# Designing a minibinder against RbcX

A phenylalanine projects from a long helix of RbcX, on a face that mixes small, greasy and charged side chains. This chaperonin-like protein from Streptophyta is the target for a 91-residue minibinder. All structures and effects on binding described here are a prediction model's presumably reasonable guesses, and none has been measured.

Target sequence: MFVPGFGEKSPEAKAADSLHNFFTFTALKIVLSQLQSYNPDAYKDLMEFAQKSPLKDGDEFVHQLMRVSPQHKTLAMRILEVRSAYASEDFEWDNVQKLSKKRMEESNTKVLREFLQQSSGMS

Starting binder: MTEEEIFDLAVKVIRSGDEEEFFRAILKTDSPEATDKLFEFLFIALQIRQSKFLNGDVITEEDIRRRLDEISDLYGFDFDEYEKFVEKLNQ

The starting binder has no reliable pose on the target. Each variant mutates the template, the best binder so far, and is compared with it.

## 1. E20Y

Binder Glu20, in helix 2, has no assignable partner in the undocked template. Replacing it with tyrosine is predicted to be damaging. The variant also lacks a reliable pose, so contacts cannot explain the result, and the template stays.

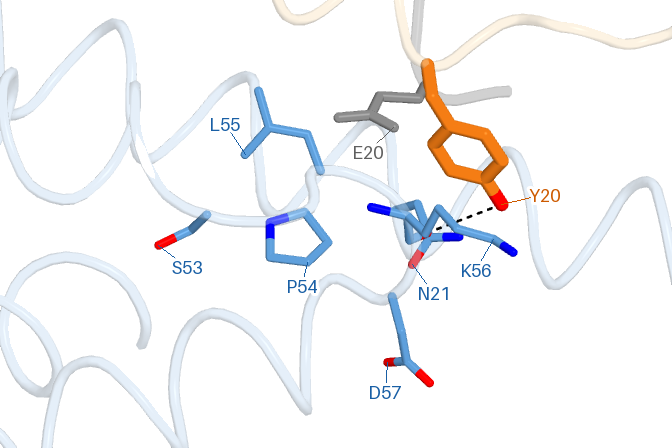
E20Y near target Leu55 and Lys56, with the old side chain gray, the new one orange and target residues blue. Only one of the repeated predictions is pictured each time, with dashes for its possible hydrogen bonds; the text counts only contacts that most of the models share.

## 2. F39Q

Binder Phe39, in helix 3, likewise has no defined contacts. Glutamine here is predicted to be highly advantageous, and the variant becomes the template. A pose emerges, with Gln39 grazing target Phe22, Thr26 and Lys29. A slimmer, polar side chain probably suits this partly polar spot better than a rigid ring.

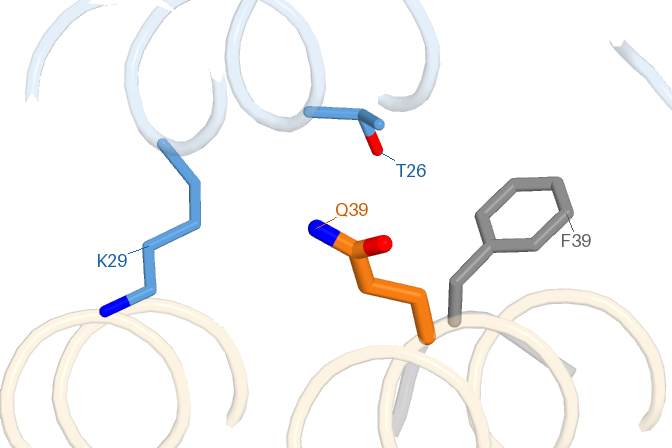
F39Q beside target Thr26 and Lys29, with the old binder superimposed on the new pose.

## 3. E20D/N55I/D57F/R67M

Binder Glu20 now hydrogen-bonds to the backbone of target Leu55 and packs against Leu55 and Lys56. Binder Arg67 lies against the like-charged target Arg103, while Asn55 and Asp57 have no steady partners. The combination is predicted to be severely damaging. No dependable pose remains. Aspartate may be too short to reach the target backbone, although the other mutations could also be responsible.

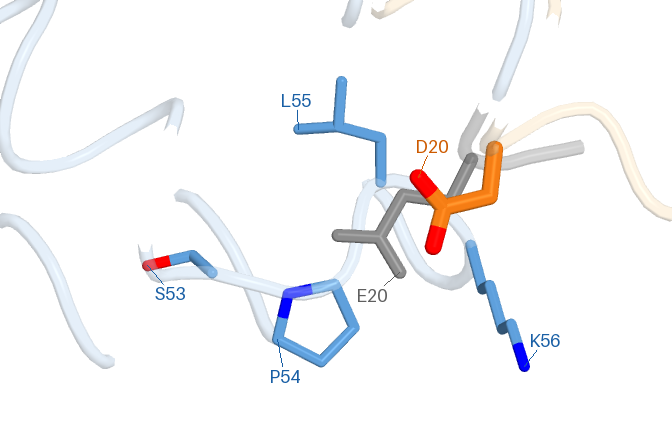
E20D beside the target loop from Ser53 to Lys56.

## 4. E20M/F23M/R24N/F53W

In binder helix 2, Glu20 holds the target Leu55 backbone, Phe23 rests on target Phe22 and Phe25, and Arg24 hydrogen-bonds to the backbone of target Ala50 and Ser53. Binder Phe53 brushes target Pro11 and Lys14. The model predicts heavy damage from this set. Docking becomes uncertain, plausibly because two long polar side chains and an aromatic ring disappear together.

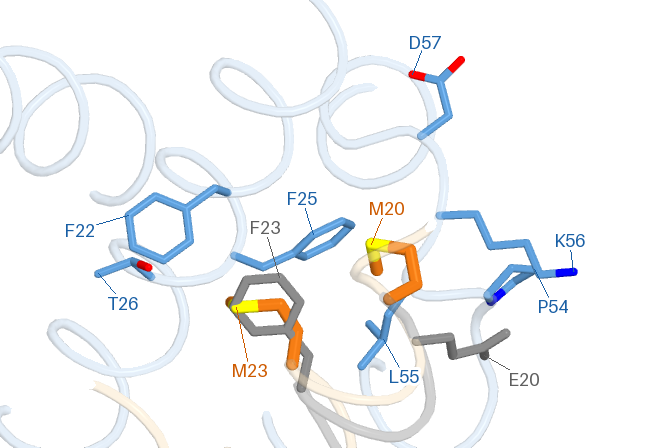
F23M and E20M near target Phe22, Phe25 and Leu55, with the variant superimposed on the earlier pose.

## 5. L42F/F43L/L46V

Binder Leu42, Phe43 and Leu46, in helix 3, all touch target Phe22; Phe43 also meets target Leu19, Phe91 and Val96. This reshuffle is predicted to be advantageous and is carried forward.

In a shifted pose, binder Phe42 packs on target Phe22, Leu43 on Phe22 and Phe91, and Val46 on Ala15 and Ser18. Binder Glu19 gains a hydrogen bond to target Ser18, and binder Phe23 reaches target Asn21 and Leu55, though binder Thr35 leaves target Lys29. Redistributing hydrophobic bulk may let both helices sit better.

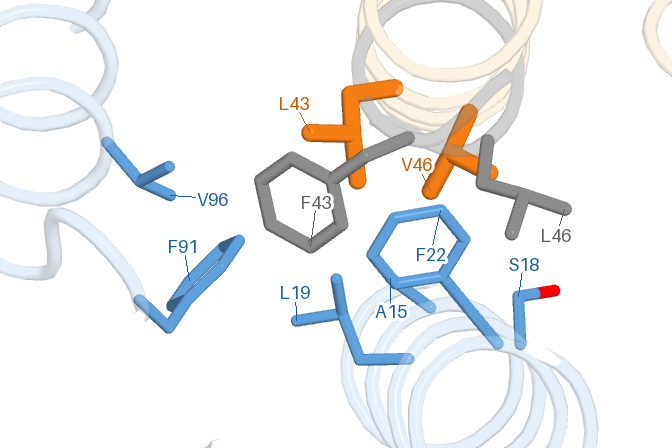
F43L and L46V among target Ala15, Ser18, Phe22 and Phe91.

## 6. F23P/V46L/Q50M

Binder Phe23 spans target Asn21, Phe22, Phe25 and Leu55. Binder Val46 covers target Ala15 and Ser18, and Gln50 touches target Pro11 and Ala15. These mutations are predicted to be very damaging.

The pose moves. Binder Pro23 keeps only target Phe25 and Leu55, Leu46 adds target Leu19, and Met50 keeps only Ala15. Binder Arg24 loses its hydrogen bonds to the target backbone, suggesting that proline may distort helix 2.

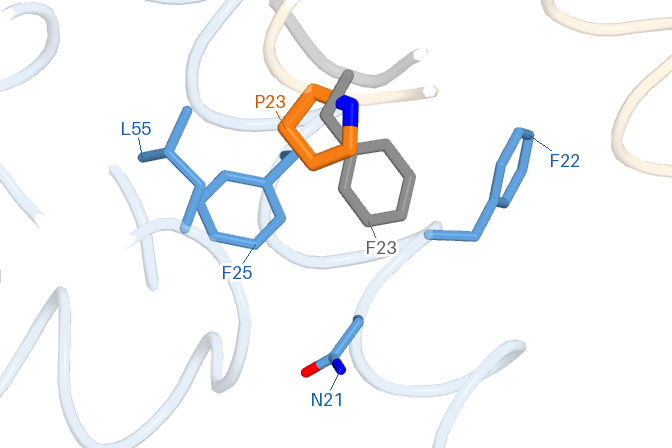
F23P with target Asn21, Phe22, Phe25 and Leu55.

## 7. L27V/T29E/F42L/Q47W

Binder Leu27 packs on target Leu28, Lys29 and Leu55, and the backbones of Leu27 and Thr29 both hydrogen-bond to Lys29. Binder Phe42 touches target Phe22, and Gln47 touches target Leu99. The predicted effect is strongly damaging.

The backbone bonds survive a shift in pose, but binder Val27 packs only on target Leu28 and Met47. Binder Leu42 still meets Phe22, and Trp47 lies on target Val96, Leu99 and Ser100. Its added bulk may displace helix 3, since binder Val46 loses target Ala15.

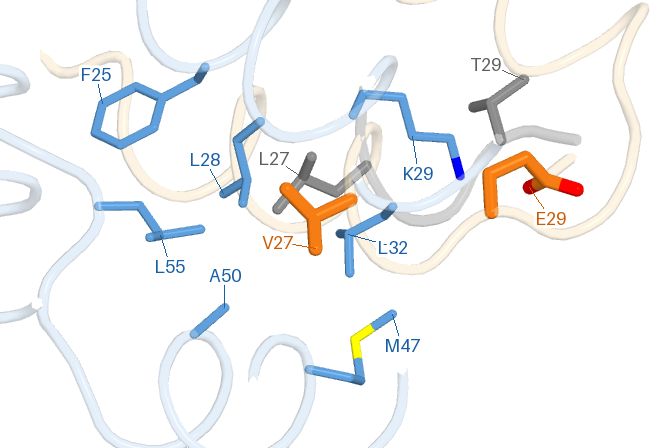
L27V and T29E near target Leu28, Lys29 and Met47.

## 8. V46N/N55K/F77L/V86A

Of these binder residues, only Val46 steadily touches the target, at Ala15 and Ser18. The variant is predicted to be highly damaging. Binder Asn46 hydrogen-bonds to Ser18 but gives up the packing, and binder Phe53 loses target Pro11. A polar amide may be a poor substitute for valine here, though the distant mutations could also weaken the binder's fold.

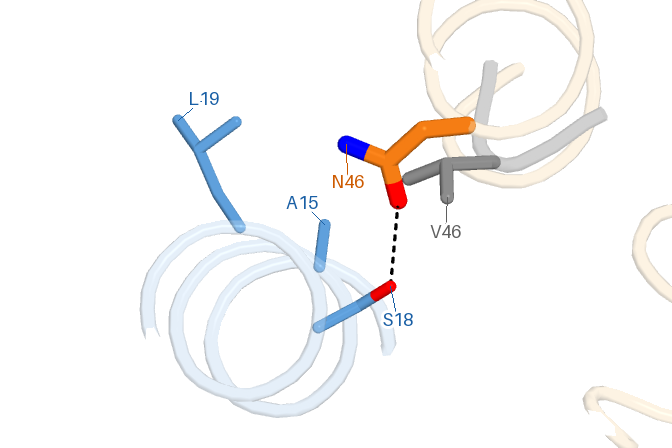
V46N facing target Ala15, Ser18 and Leu19.

## 9. L27I/T29A/Q47E/I48A

Binder Leu27 lies on target Leu28, Lys29 and Leu55, and Thr29 bonds to Lys29 through its backbone. Binder Gln47 touches target Leu99, while Ile48 has no steady partner. Together the mutations are predicted to be advantageous, giving a new template.

As the pose adjusts, binder Ile27 packs on target Leu28, Lys29, Leu32 and Met47. Both backbone bonds to Lys29 persist, and binder Glu47 and Ala48 make no lasting contact. Isoleucine may fill the hydrophobic patch better, but its contribution is not isolated.

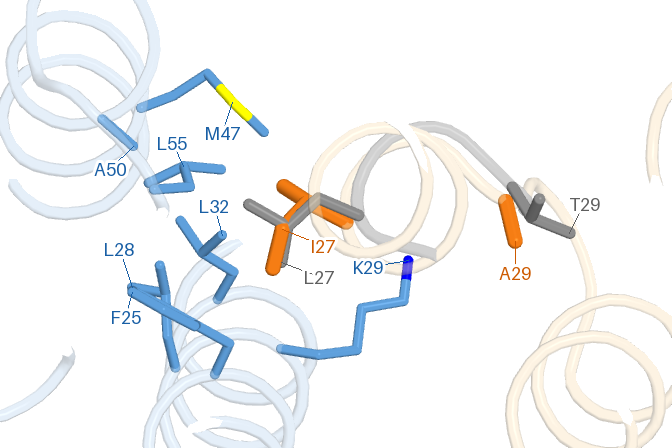
L27I and T29A near target Leu28, Lys29, Leu32 and Met47.

## 10. E19H/I27Y/F53W

Binder Glu19 hydrogen-bonds to target Ser18, Ile27 occupies the patch around target Leu32, and Phe53 rests on target Pro11. Changing all three is predicted to be severely damaging. The model can no longer place the binder reliably. Tyrosine and tryptophan may be too large for these sites, and histidine may miss Ser18.

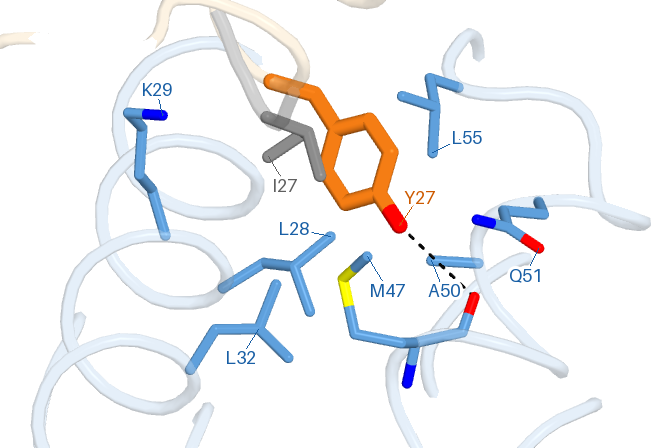
I27Y among target Leu28, Leu32, Met47 and Leu55.

## 11. E19M/F23H/I27M/R67K

Binder Glu19, Phe23 and Ile27 line helix 2, meeting target Ser18, the Phe22 and Phe25 pair, and the Leu32 patch, respectively. Binder Arg67 now has no steady partner. The prediction is strongly damaging. No trustworthy pose is found, perhaps because the helix loses a hydrogen-bonding group while two hydrophobic contacts change shape or polarity.

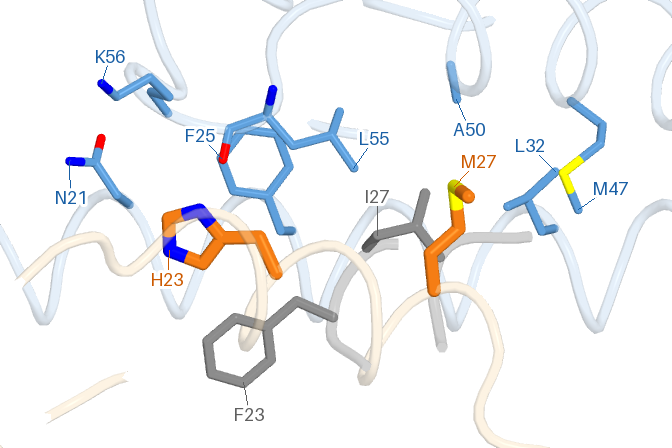
I27M and F23H near target Phe25, Leu32, Met47 and Leu55.

## 12. E19P/E40D/E47P/F53K

Binder Glu19 contacts target Ser18 and Phe53 contacts target Pro11, whereas Glu40 and Glu47 have no steady partners. This set is predicted to be very damaging. The pose shifts, and none of the new residues holds the target. Both prolines fall in helices, where their missing backbone NH could disrupt the structure.

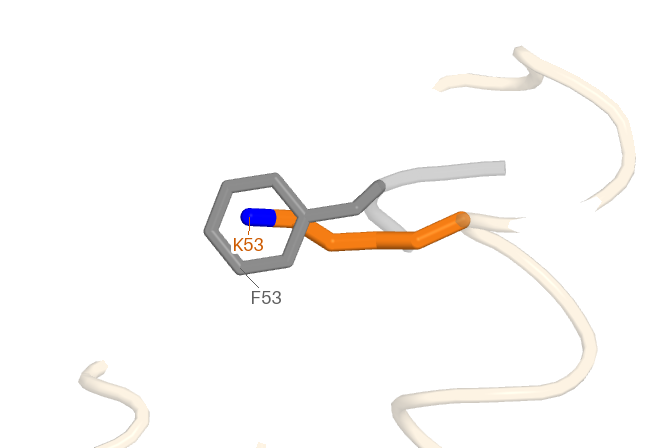
F53K, with the old binder superimposed on the new pose and no target residue close enough to draw.

## 13. F23M/F42Y/L43F/E47D

Binder Phe23, Phe42 and Leu43 surround target Phe22. Phe23 also reaches target Asn21, Phe25 and Leu55, and Leu43 reaches target Phe91 and Trp93; Glu47 is unpaired. The model rates the variant as highly damaging.

Binder Tyr42 hydrogen-bonds to the target Ser18 backbone, Asp47 forms a salt bridge with target Arg103, and Phe43 trades target Trp93 for Leu19 and Val96. However, binder Met23 loses target Asn21, and binder Ile26 and Ile27 stop packing on target Lys29. The new polar bonds apparently cannot offset poorer seating of helix 2.

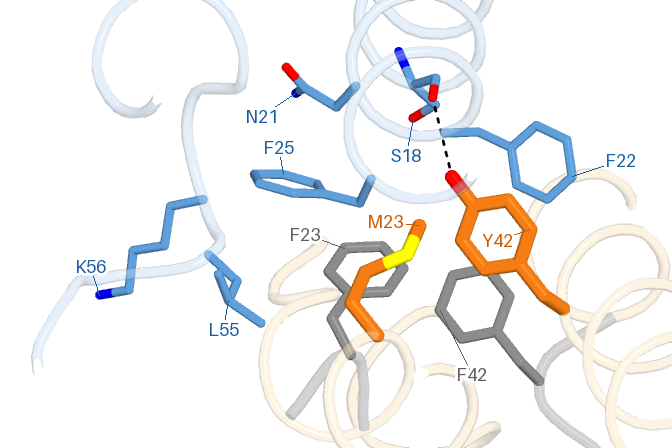
F23M and F42Y near target Ser18, Phe22 and Phe25.

## 14. F23V/L54V/R67Q

Binder Phe23 bridges the target's aromatic pair and Leu55, Leu54 touches target Pro11, and Arg67 has no lasting contact. These substitutions are predicted to be severely damaging. The pose becomes unreliable, possibly because valine cannot span the surface that Phe23 covers.

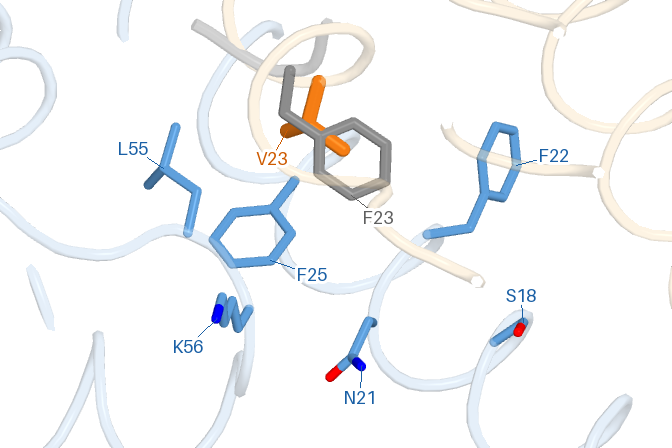
F23V with target Asn21, Phe22, Phe25 and Leu55.

## 15. F7L/F53L/L54K/I59P

Binder Phe53 and Leu54, late in helix 3, both rest on target Pro11. Binder Phe7 and Ile59 have no steady target contact. The variant is predicted to be advantageous and replaces the template.

In the shifted pose, binder Leu53 and Lys54 still touch Pro11. Lys54 adds a salt bridge to target Glu12, which binder Gln50 now also contacts. Lysine plausibly helps by offering both a greasy stem and a complementary charge, although the other mutations may contribute.

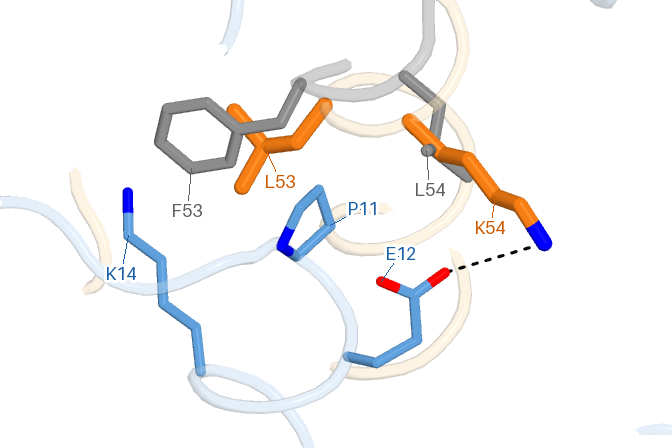
L54K and F53L near target Pro11, Glu12 and Lys14, with the old binder superimposed on the new pose.

## 16. Q50Y

Binder Gln50 packs on target Pro11, Glu12 and Ala15. Tyrosine is predicted to be tolerated, with about the same result, so the template stays. Binder Tyr50 hydrogen-bonds to Glu12 but loses Ala15, and binder Lys54 slips off Pro11 as the pose moves. The gain and losses may cancel.

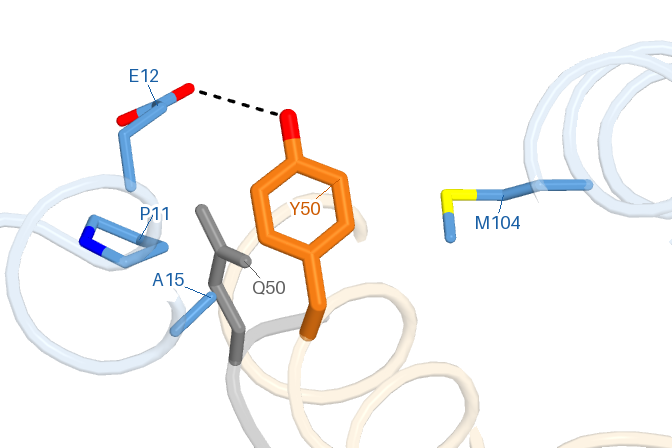
Q50Y with target Pro11, Glu12 and Ala15.

## 17. F79S

Binder Phe79, in helix 5, makes no steady target contact. Serine is predicted to be essentially neutral and is not adopted. The pose shifts, but Ser79 also stays clear of the target, which probably explains the indifference.

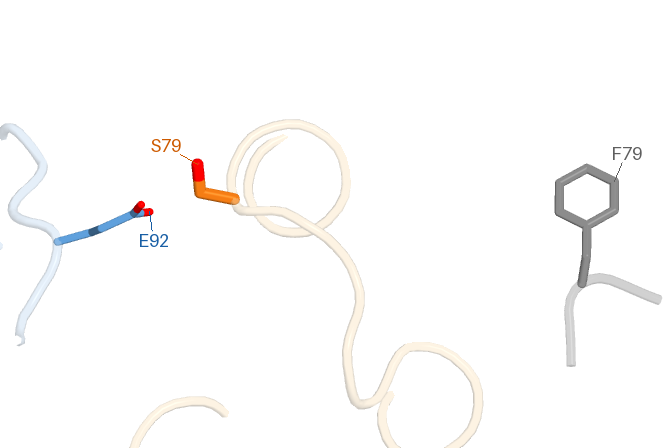
F79S near target Glu92, with the old binder superimposed on the new pose.

## What the predictions favor

The best design is variant 15, which also inherits the mutations of variants 2, 5 and 9. It is predicted to be far better than the start and has a confidently modelled interface.

Final binder: MTEEEILDLAVKVIRSGDEEEFFRAIIKADSPEATDKLQEFFLIAVEARQSKLKNGDVPTEEDIRRRLDEISDLYGFDFDEYEKFVEKLNQ

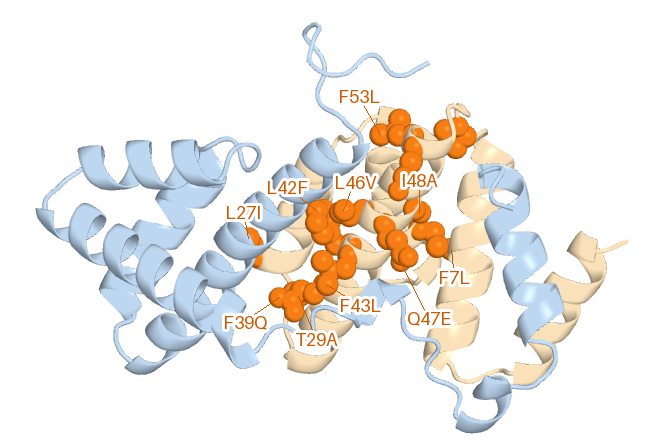
The final complex, with the target pale blue, the binder pale orange and side chains that differ from the start as orange spheres.

The predictions favor two binder helices enclosing target Phe22. Helix 2 supplies aromatic Phe23 and branched Ile27 for hydrophobic packing, Glu19 for target Ser18, and long, polar Glu20 and Arg24 for the target backbone from Ala50 to Leu55. Glu20 also pairs with target Lys56, and the backbone at binder positions 26, 27 and 29 holds target Lys29.

In helix 3, the clearest preference is for glutamine over phenylalanine at position 39, where it finally hydrogen-bonds to target Thr26. Further along, the model favors hydrophobic Phe42 and Leu43, compact Val46, and Leu53 and Lys54 by target Pro11 and Glu12. Position 50 accepts glutamine or tyrosine.

The changes to avoid are prolines within these helices, replacements for Phe23, oversized rings at positions 27 and 53, and new polar bonds bought at the cost of packing. These warnings remain inferences, because each comes from variants carrying several mutations.